The target is a replication initiation protein from Gammaproteobacteria.

Target sequence: MQPYLVHLNQRFTTYELKRIADLTSTHSIRLFELLQQFRSTGFYRVSVAEFRELLELGPSYERYSNLKLKVIDPAIAELREKSGLLVELKTEKKGRAINRLTFTFRDDDQMK

Starting minibinder: MSEEERRARAFLREIQELIAGFLEKARSAYEAAAERITDPERRERFRRLSRRLNASVARQLGREHLRLARALLGQ

Predicted starting complex, target first:
Amino acid sequence: MQPYLVHLNQRFTTYELKRIADLTSTHSIRLFELLQQFRSTGFYRVSVAEFRELLELGPSYERYSNLKLKVIDPAIAELREKSGLLVELKTEKKGRAINRLTFTFRDDDQMK
Amino acid sequence: MSEEERRARAFLREIQELIAGFLEKARSAYEAAAERITDPERRERFRRLSRRLNASVARQLGREHLRLARALLGQ
Repeated sequence: MQPYLVHLNQRFTTYELKRIADLTSTHSIRLFELLQQFRSTGFYRVSVAEFRELLELGPSYERYSNLKLKVIDPAIAELREKSGLLVELKTEKKGRAINRLTFTFRDDDQMK
Repeated sequence: MSEEERRARAFLREIQELIAGFLEKARSAYEAAAERITDPERRERFRRLSRRLNASVARQLGREHLRLARALLGQ
């Protein structure tokens, strides 16, 4: 048994592992982990380029419309449905391209 | 929420925004450097390396932000 399971904080860690356990998409798991690093503020801002790197995305999501449709929207839906995390996304443009993502998030008090 | 807790969260948000800004600037600098490389193969290798480096730094800064939040808020 790993030593990191020594305290009541291990139940917190186990709780987060259980919230991830029902997720079927690597994208959802990685987004959950990124957001939880900033749970103290409920806010996470990241460039689109950095977001791709952190989720280890391949070139098939180079266009933002594909990134949103195939990665972001499904991940947000799965987090809401299976992890009880309510996530909203706002975008910012640089020129004509969306270049910055702002996620706001909170726990769903009504999660079944 | 106490005034002390409110101040701590505002501070954490400021640090978080500084982290995000730093990573954006670092990525821009790496891309500018890549554009100066004329050999396409070397340029792509440099981009791959710089993306991995930037992601590693981003993960480390996120972990440190979490440690700071725990120290200030007991999370």

All structures and binding effects described here are computed, not measured.

## Step 1: Ala69Val

Ala69, on the binder's second helix, just grazes target Ser40. With valine there, the design ranks far lower and has no reliable bound pose. The site may lack room for a branched side chain.

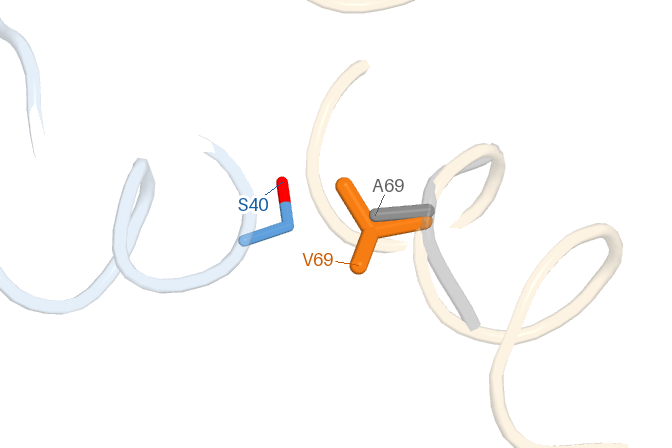
Ala69Val overlaid on the earlier pose, with the old side chain in gray, the new one in orange and target Ser40 in blue. These views use one predicted model apiece and draw its polar contacts as dashes; some don't hold up in repeat predictions, and the text doesn't count them.

## Step 2: Leu12Asn + Glu17Met

On the binder's first helix, Leu12 brushes target Ser40 and Thr41, while Glu17 rests against target Phe43. The calculation strongly disfavors the pair and cannot place the binder with confidence. Losing either leucine's nonpolar bulk or glutamate's charge could be responsible.

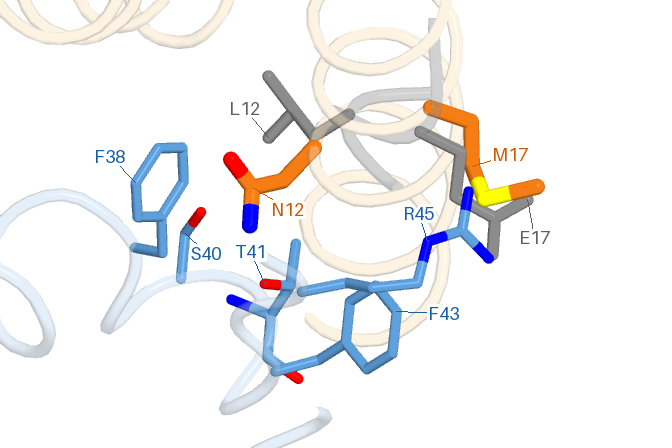
Leu12Asn + Glu17Met overlaid on the earlier pose, near target Ser40, Thr41, Phe43 and Arg45.

## Step 3: Ala20Val

Ala20, on the first helix, scarcely reaches target Arg45. Valine ranks higher and enters the working design. It packs against Arg45, probably using its extra methyl groups to cover the arginine's hydrocarbon stem. Binder Arg27 meanwhile loses its contact with target Ala49.

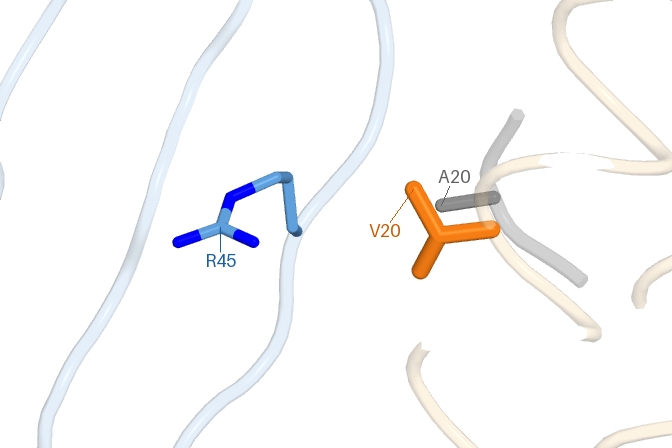
Ala20Val beside target Arg45.

## Step 4: Phe11Leu

Phe11, also on the first helix, makes no lasting contact with the target. Its replacement by leucine ranks much lower. Leucine makes none either, and binder Arg27 regains target Ala49, so the contacts do not explain the drop. The ring may support the binder's own fold.

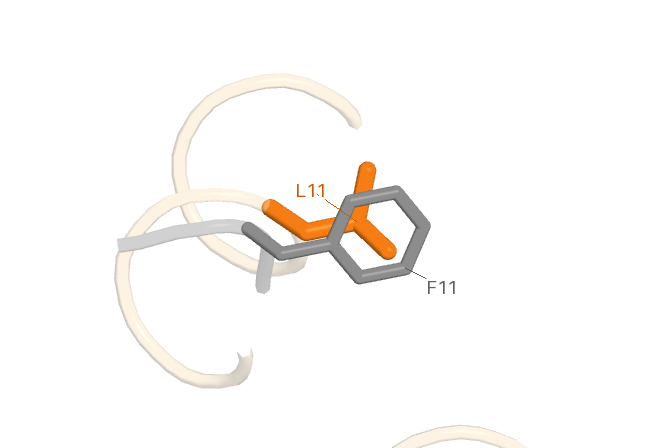
Phe11Leu, with no target residue near enough to draw.

## Step 5: Gln16Asn

Gln16, on the first helix, lies against target Phe38, Thr41 and Phe43, and hydrogen-bonds to Thr41 and the Phe43 backbone. Shortening it to asparagine is heavily disfavored. No dependable pose emerges, perhaps because the shorter amide cannot reach those partners as this working design sits on the target.

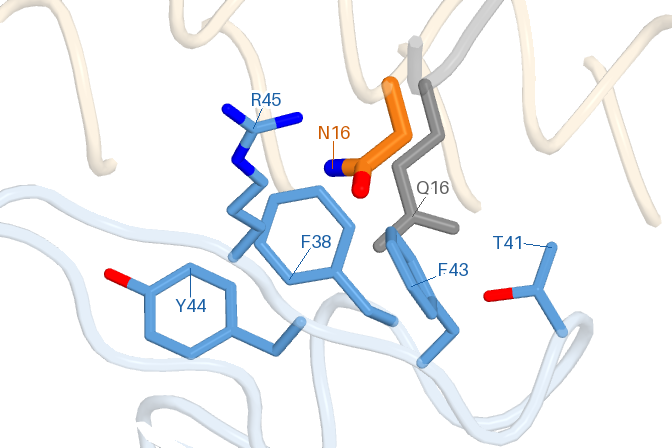
Gln16Asn among target Phe38, Thr41, Phe43, Tyr44 and Arg45.

## Step 6: Gln16Met

Methionine replaces the same glutamine, offering similar length without the amide that bonds to target Thr41 and Phe43. This variant ranks far below the working design, and its placement is uncertain. Length alone seems insufficient where hydrogen bonds are lost.

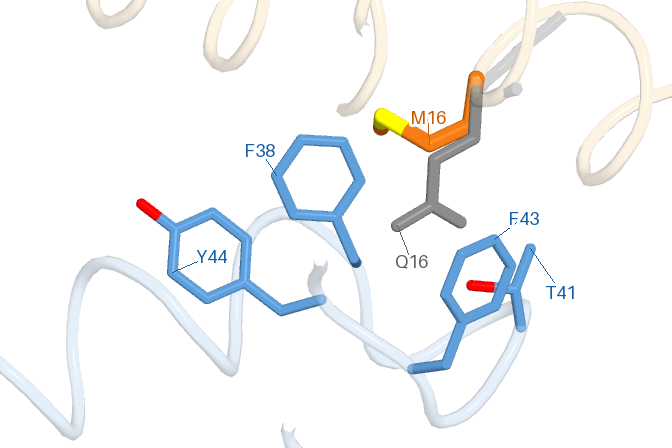
Gln16Met overlaid on the earlier pose, with target Phe38, Thr41, Phe43 and Tyr44.

## Step 7: Arg13Ser + Leu66Ile

Arg13 on the first helix leans on target Phe43, and Leu66 on the second meets target Gln37. Together the edits rank much lower. Ile66 keeps the Gln37 contact, but Ser13 only skims target Thr41 and Phe43. Added packing of binder Arg27 and Ala58 against target Ala49 and Leu54 does not compensate. Uncovering the Phe43 ring may be costly, as may isoleucine's weaker helix preference.

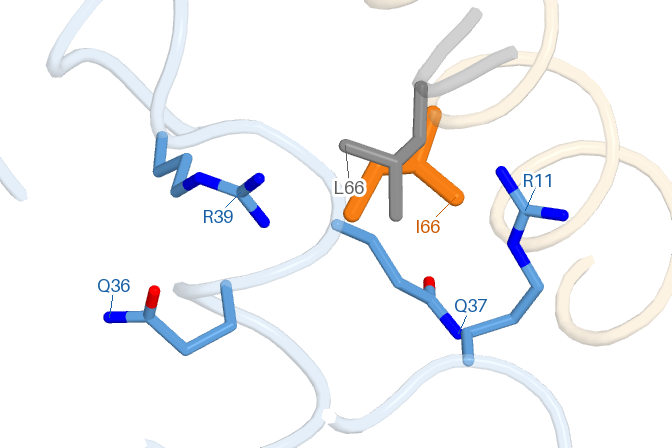
Leu66Ile with target Arg11, Gln36, Gln37 and Arg39.

## Step 8: Gly62Ser

At Gly62, the second helix lightly touches target Gln37 and Phe38. Serine is strongly disfavored by the calculation, which finds no trustworthy pose. Even a small side chain may obstruct the helix's close approach.

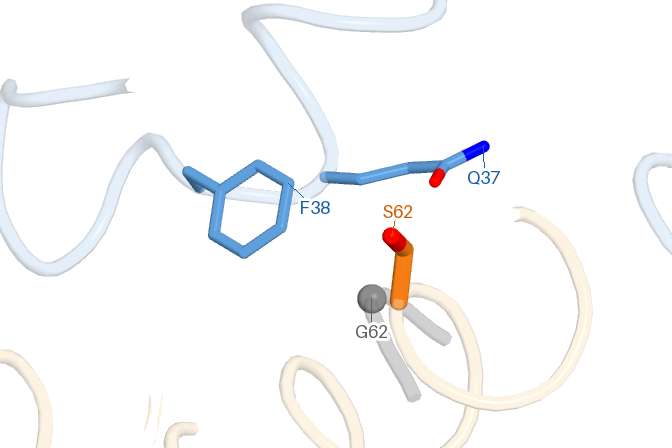
Gly62Ser opposite target Gln37 and Phe38.

## Step 9: Ala69Leu

Leucine takes the place of the alanine that grazes target Ser40. The result ranks far lower, with no settled binding position. Like valine, leucine adds bulk, which suggests that space here is limited.

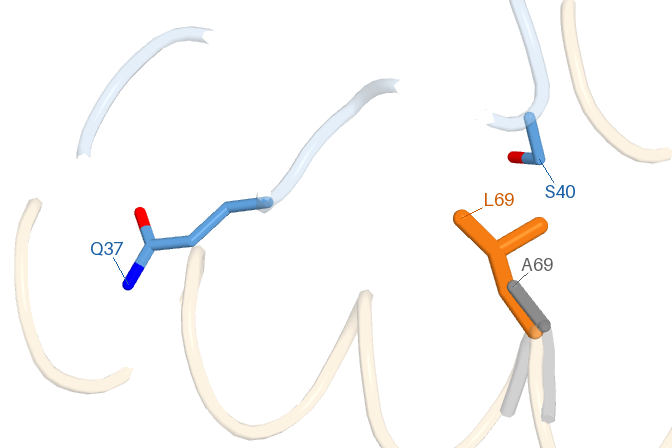
Ala69Leu overlaid on the earlier pose, near target Gln37 and Ser40.

## Step 10: Gln16Ala + Arg52Glu

One edit removes the amide bonded to target Thr41 and Phe43. The other reverses the charge of second-helix Arg52, which brushes target Glu53. The calculation heavily disfavors the combination and leaves the pose unresolved. Lost hydrogen bonds and repulsion from Glu53 are both plausible causes.

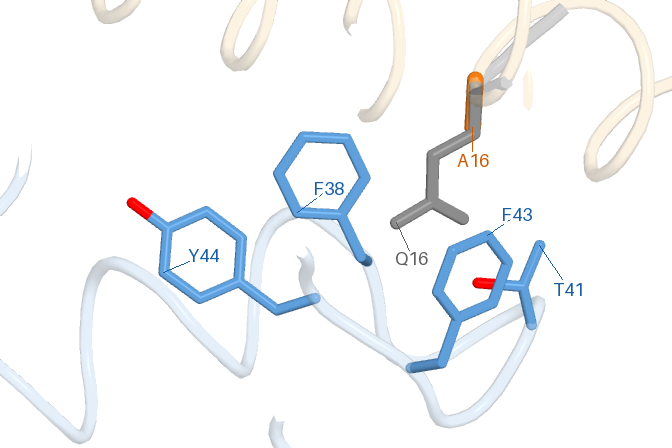
Gln16Ala overlaid on the earlier pose, with target Phe38, Thr41, Phe43 and Tyr44.

## Step 11: Arg59Thr

Arg59, on the second helix, lies across target Leu54 and forms a salt bridge with target Glu56. Threonine ranks lower. It makes only glancing contact with target Arg30, Gln37 and Leu54, and is probably too short to replace the packing. It also has no charge to offer Glu56.

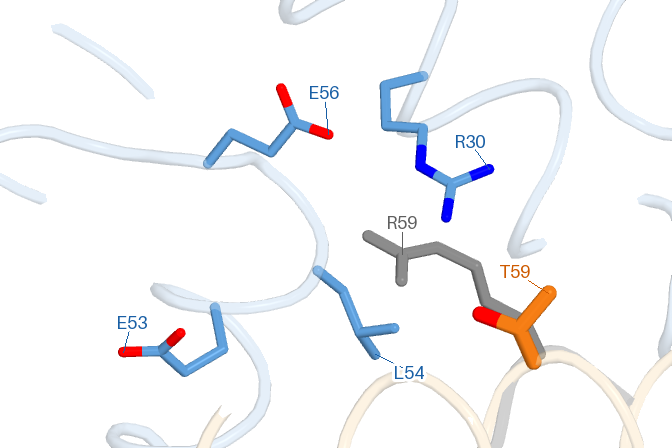
Arg59Thr with target Arg30, Glu53, Leu54 and Glu56.

## Step 12: Leu73Gln

Near the binder's C-terminus, Leu73 makes faint contact with target Ser40. Glutamine is disfavored by a wide margin. The faint contact persists, and binder Arg27 and Ala58 gain packing against target Ala49 and Leu54, so the interface offers no clear explanation. Leucine may help hold the binder's helices together.

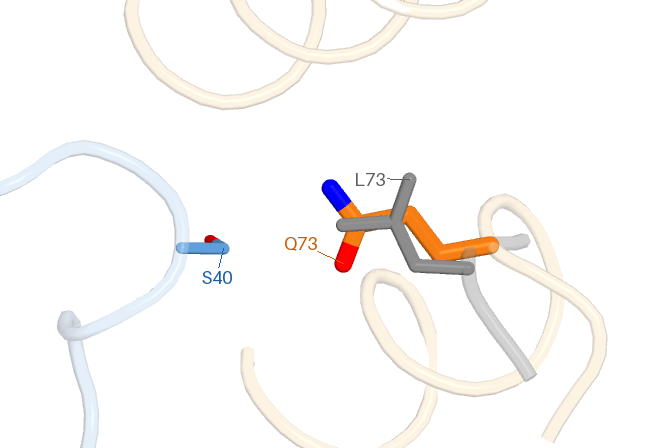
Leu73Gln beside target Ser40.

## Step 13: Leu61Phe + Leu66Gln

On the second helix, Leu61 has no consistent target partner, while Leu66 rests on target Gln37. The calculation favors this pair, and both edits join Val20 in the working design.

Phe61 now reaches target Phe38, and Gln66 retains Gln37. The first helix adjusts too: binder Leu12 settles against target Thr41, while binder Gln16 gains packing against target Tyr44 and trades its Thr41 hydrogen bond for one to the target's Arg45 backbone. The contact between aromatic rings is a plausible source of the gain, though glutamine may also suit its polar neighbor, and neither edit is tested alone.

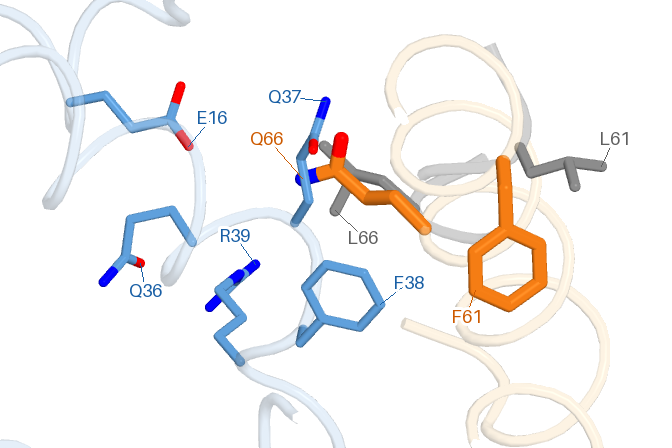
Leu61Phe + Leu66Gln with target Gln36, Gln37, Phe38 and Arg39.

## Step 14: Glu17Gly + Tyr30Asp

Binder Glu17 now forms a salt bridge with target Arg45, while Tyr30, on the same helix, has no stable target contact. The edited design ranks far lower.

Gly17 loses the bridge, and Asp30 pairs with target Arg30 but sits near the like charge of target Glu33. The binder shifts, giving up the contacts its Leu12 and Gln16 gained in step 13. Glycine may loosen the helix, or the aspartate may pull it out of position.

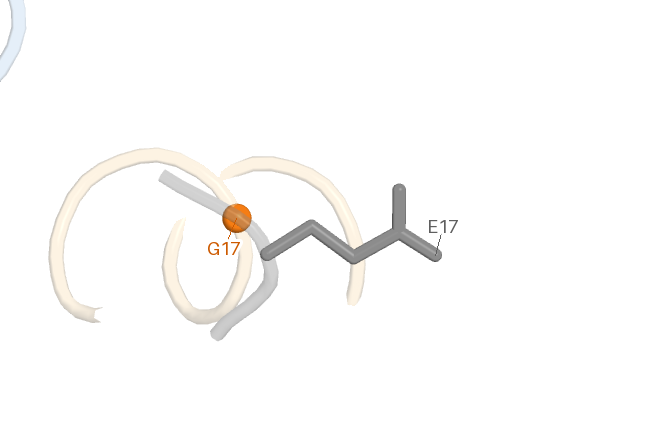
Glu17Gly with the old binder overlaid on the new pose and no target residue near enough to draw.

## Step 15: Gln16Asn

In the working design, Gln16 contacts target Phe38, Phe43 and Tyr44, and hydrogen-bonds to the backbone of target Phe43 and Arg45. Asparagine ranks higher and is carried forward.

Asn16 keeps the Arg45 backbone bond and packs against that residue, while binder Ala58 gains contact with target Glu50. The same edit was heavily disfavored in step 5, and the only sequence difference is Leu61Phe + Leu66Gln. That pair appears to reseat the binder so that a shorter amide finds a partner within reach.

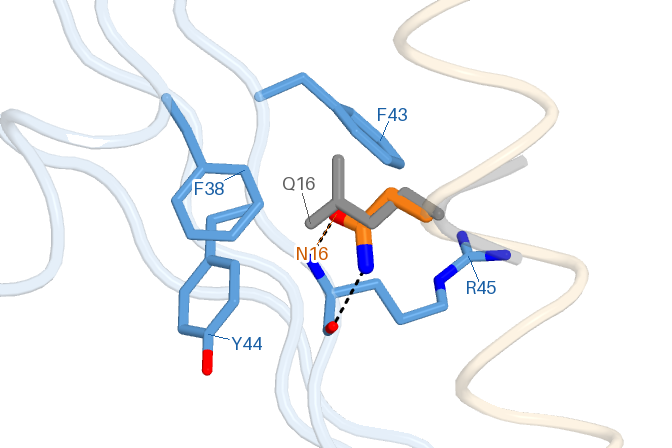
Gln16Asn with target Phe38, Phe43, Tyr44 and Arg45.

## Step 16: Asn16Leu + His65Leu

Leucines replace Asn16, which bonds to the target's Arg45 backbone, and second-helix His65, which sits against target Phe38. The pair is strongly disfavored, and no reliable pose results. Leucine provides neither a side-chain hydrogen bond nor a flat ring, and either loss could matter.

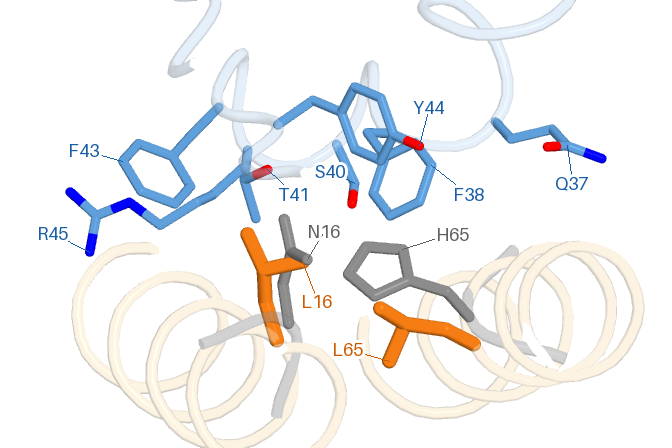
Asn16Leu + His65Leu overlaid on the earlier pose, with target residues including Phe38, Phe43, Tyr44 and Arg45.

## What the predictions favor

The best design carries Gln16Asn + Ala20Val + Leu61Phe + Leu66Gln. It ranks far higher than the start, and its interface is predicted with confidence.

Final sequence: MSEEERRARAFLREINELIVGFLEKARSAYEAAAERITDPERRERFRRLSRRLNASVARQFGREHQRLARALLGQ

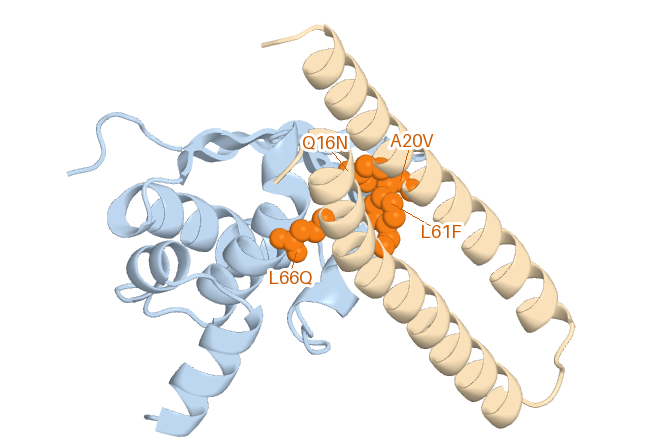
The final complex, with the target in pale blue, the binder in pale orange and the side chains that differ from the start as orange spheres.

Along the target's strands, the predictions favor an amide at binder position 16 that bonds to the backbone, with its best length depending on the rest of the interface. A compact hydrophobic residue suits position 20, where valine covers target Arg45 and Arg100. Binder Glu17 and Glu24 pair with those same arginines, and binder Arg13 lies on target Phe43.

Against the target's helices, the favored design sets the rings of Phe61 and His65 on target Phe38, polar Gln66 on target Gln37, and the long Arg59 side chain on target Leu54. Binder Arg27 and Arg51 complement target Glu50 and Glu53, although no edit tests them.

The predictions argue against added bulk at binder Gly62 and Ala69, nonpolar replacements at position 16, and treating Phe11 or Leu73 as dispensable because they make little contact with the target.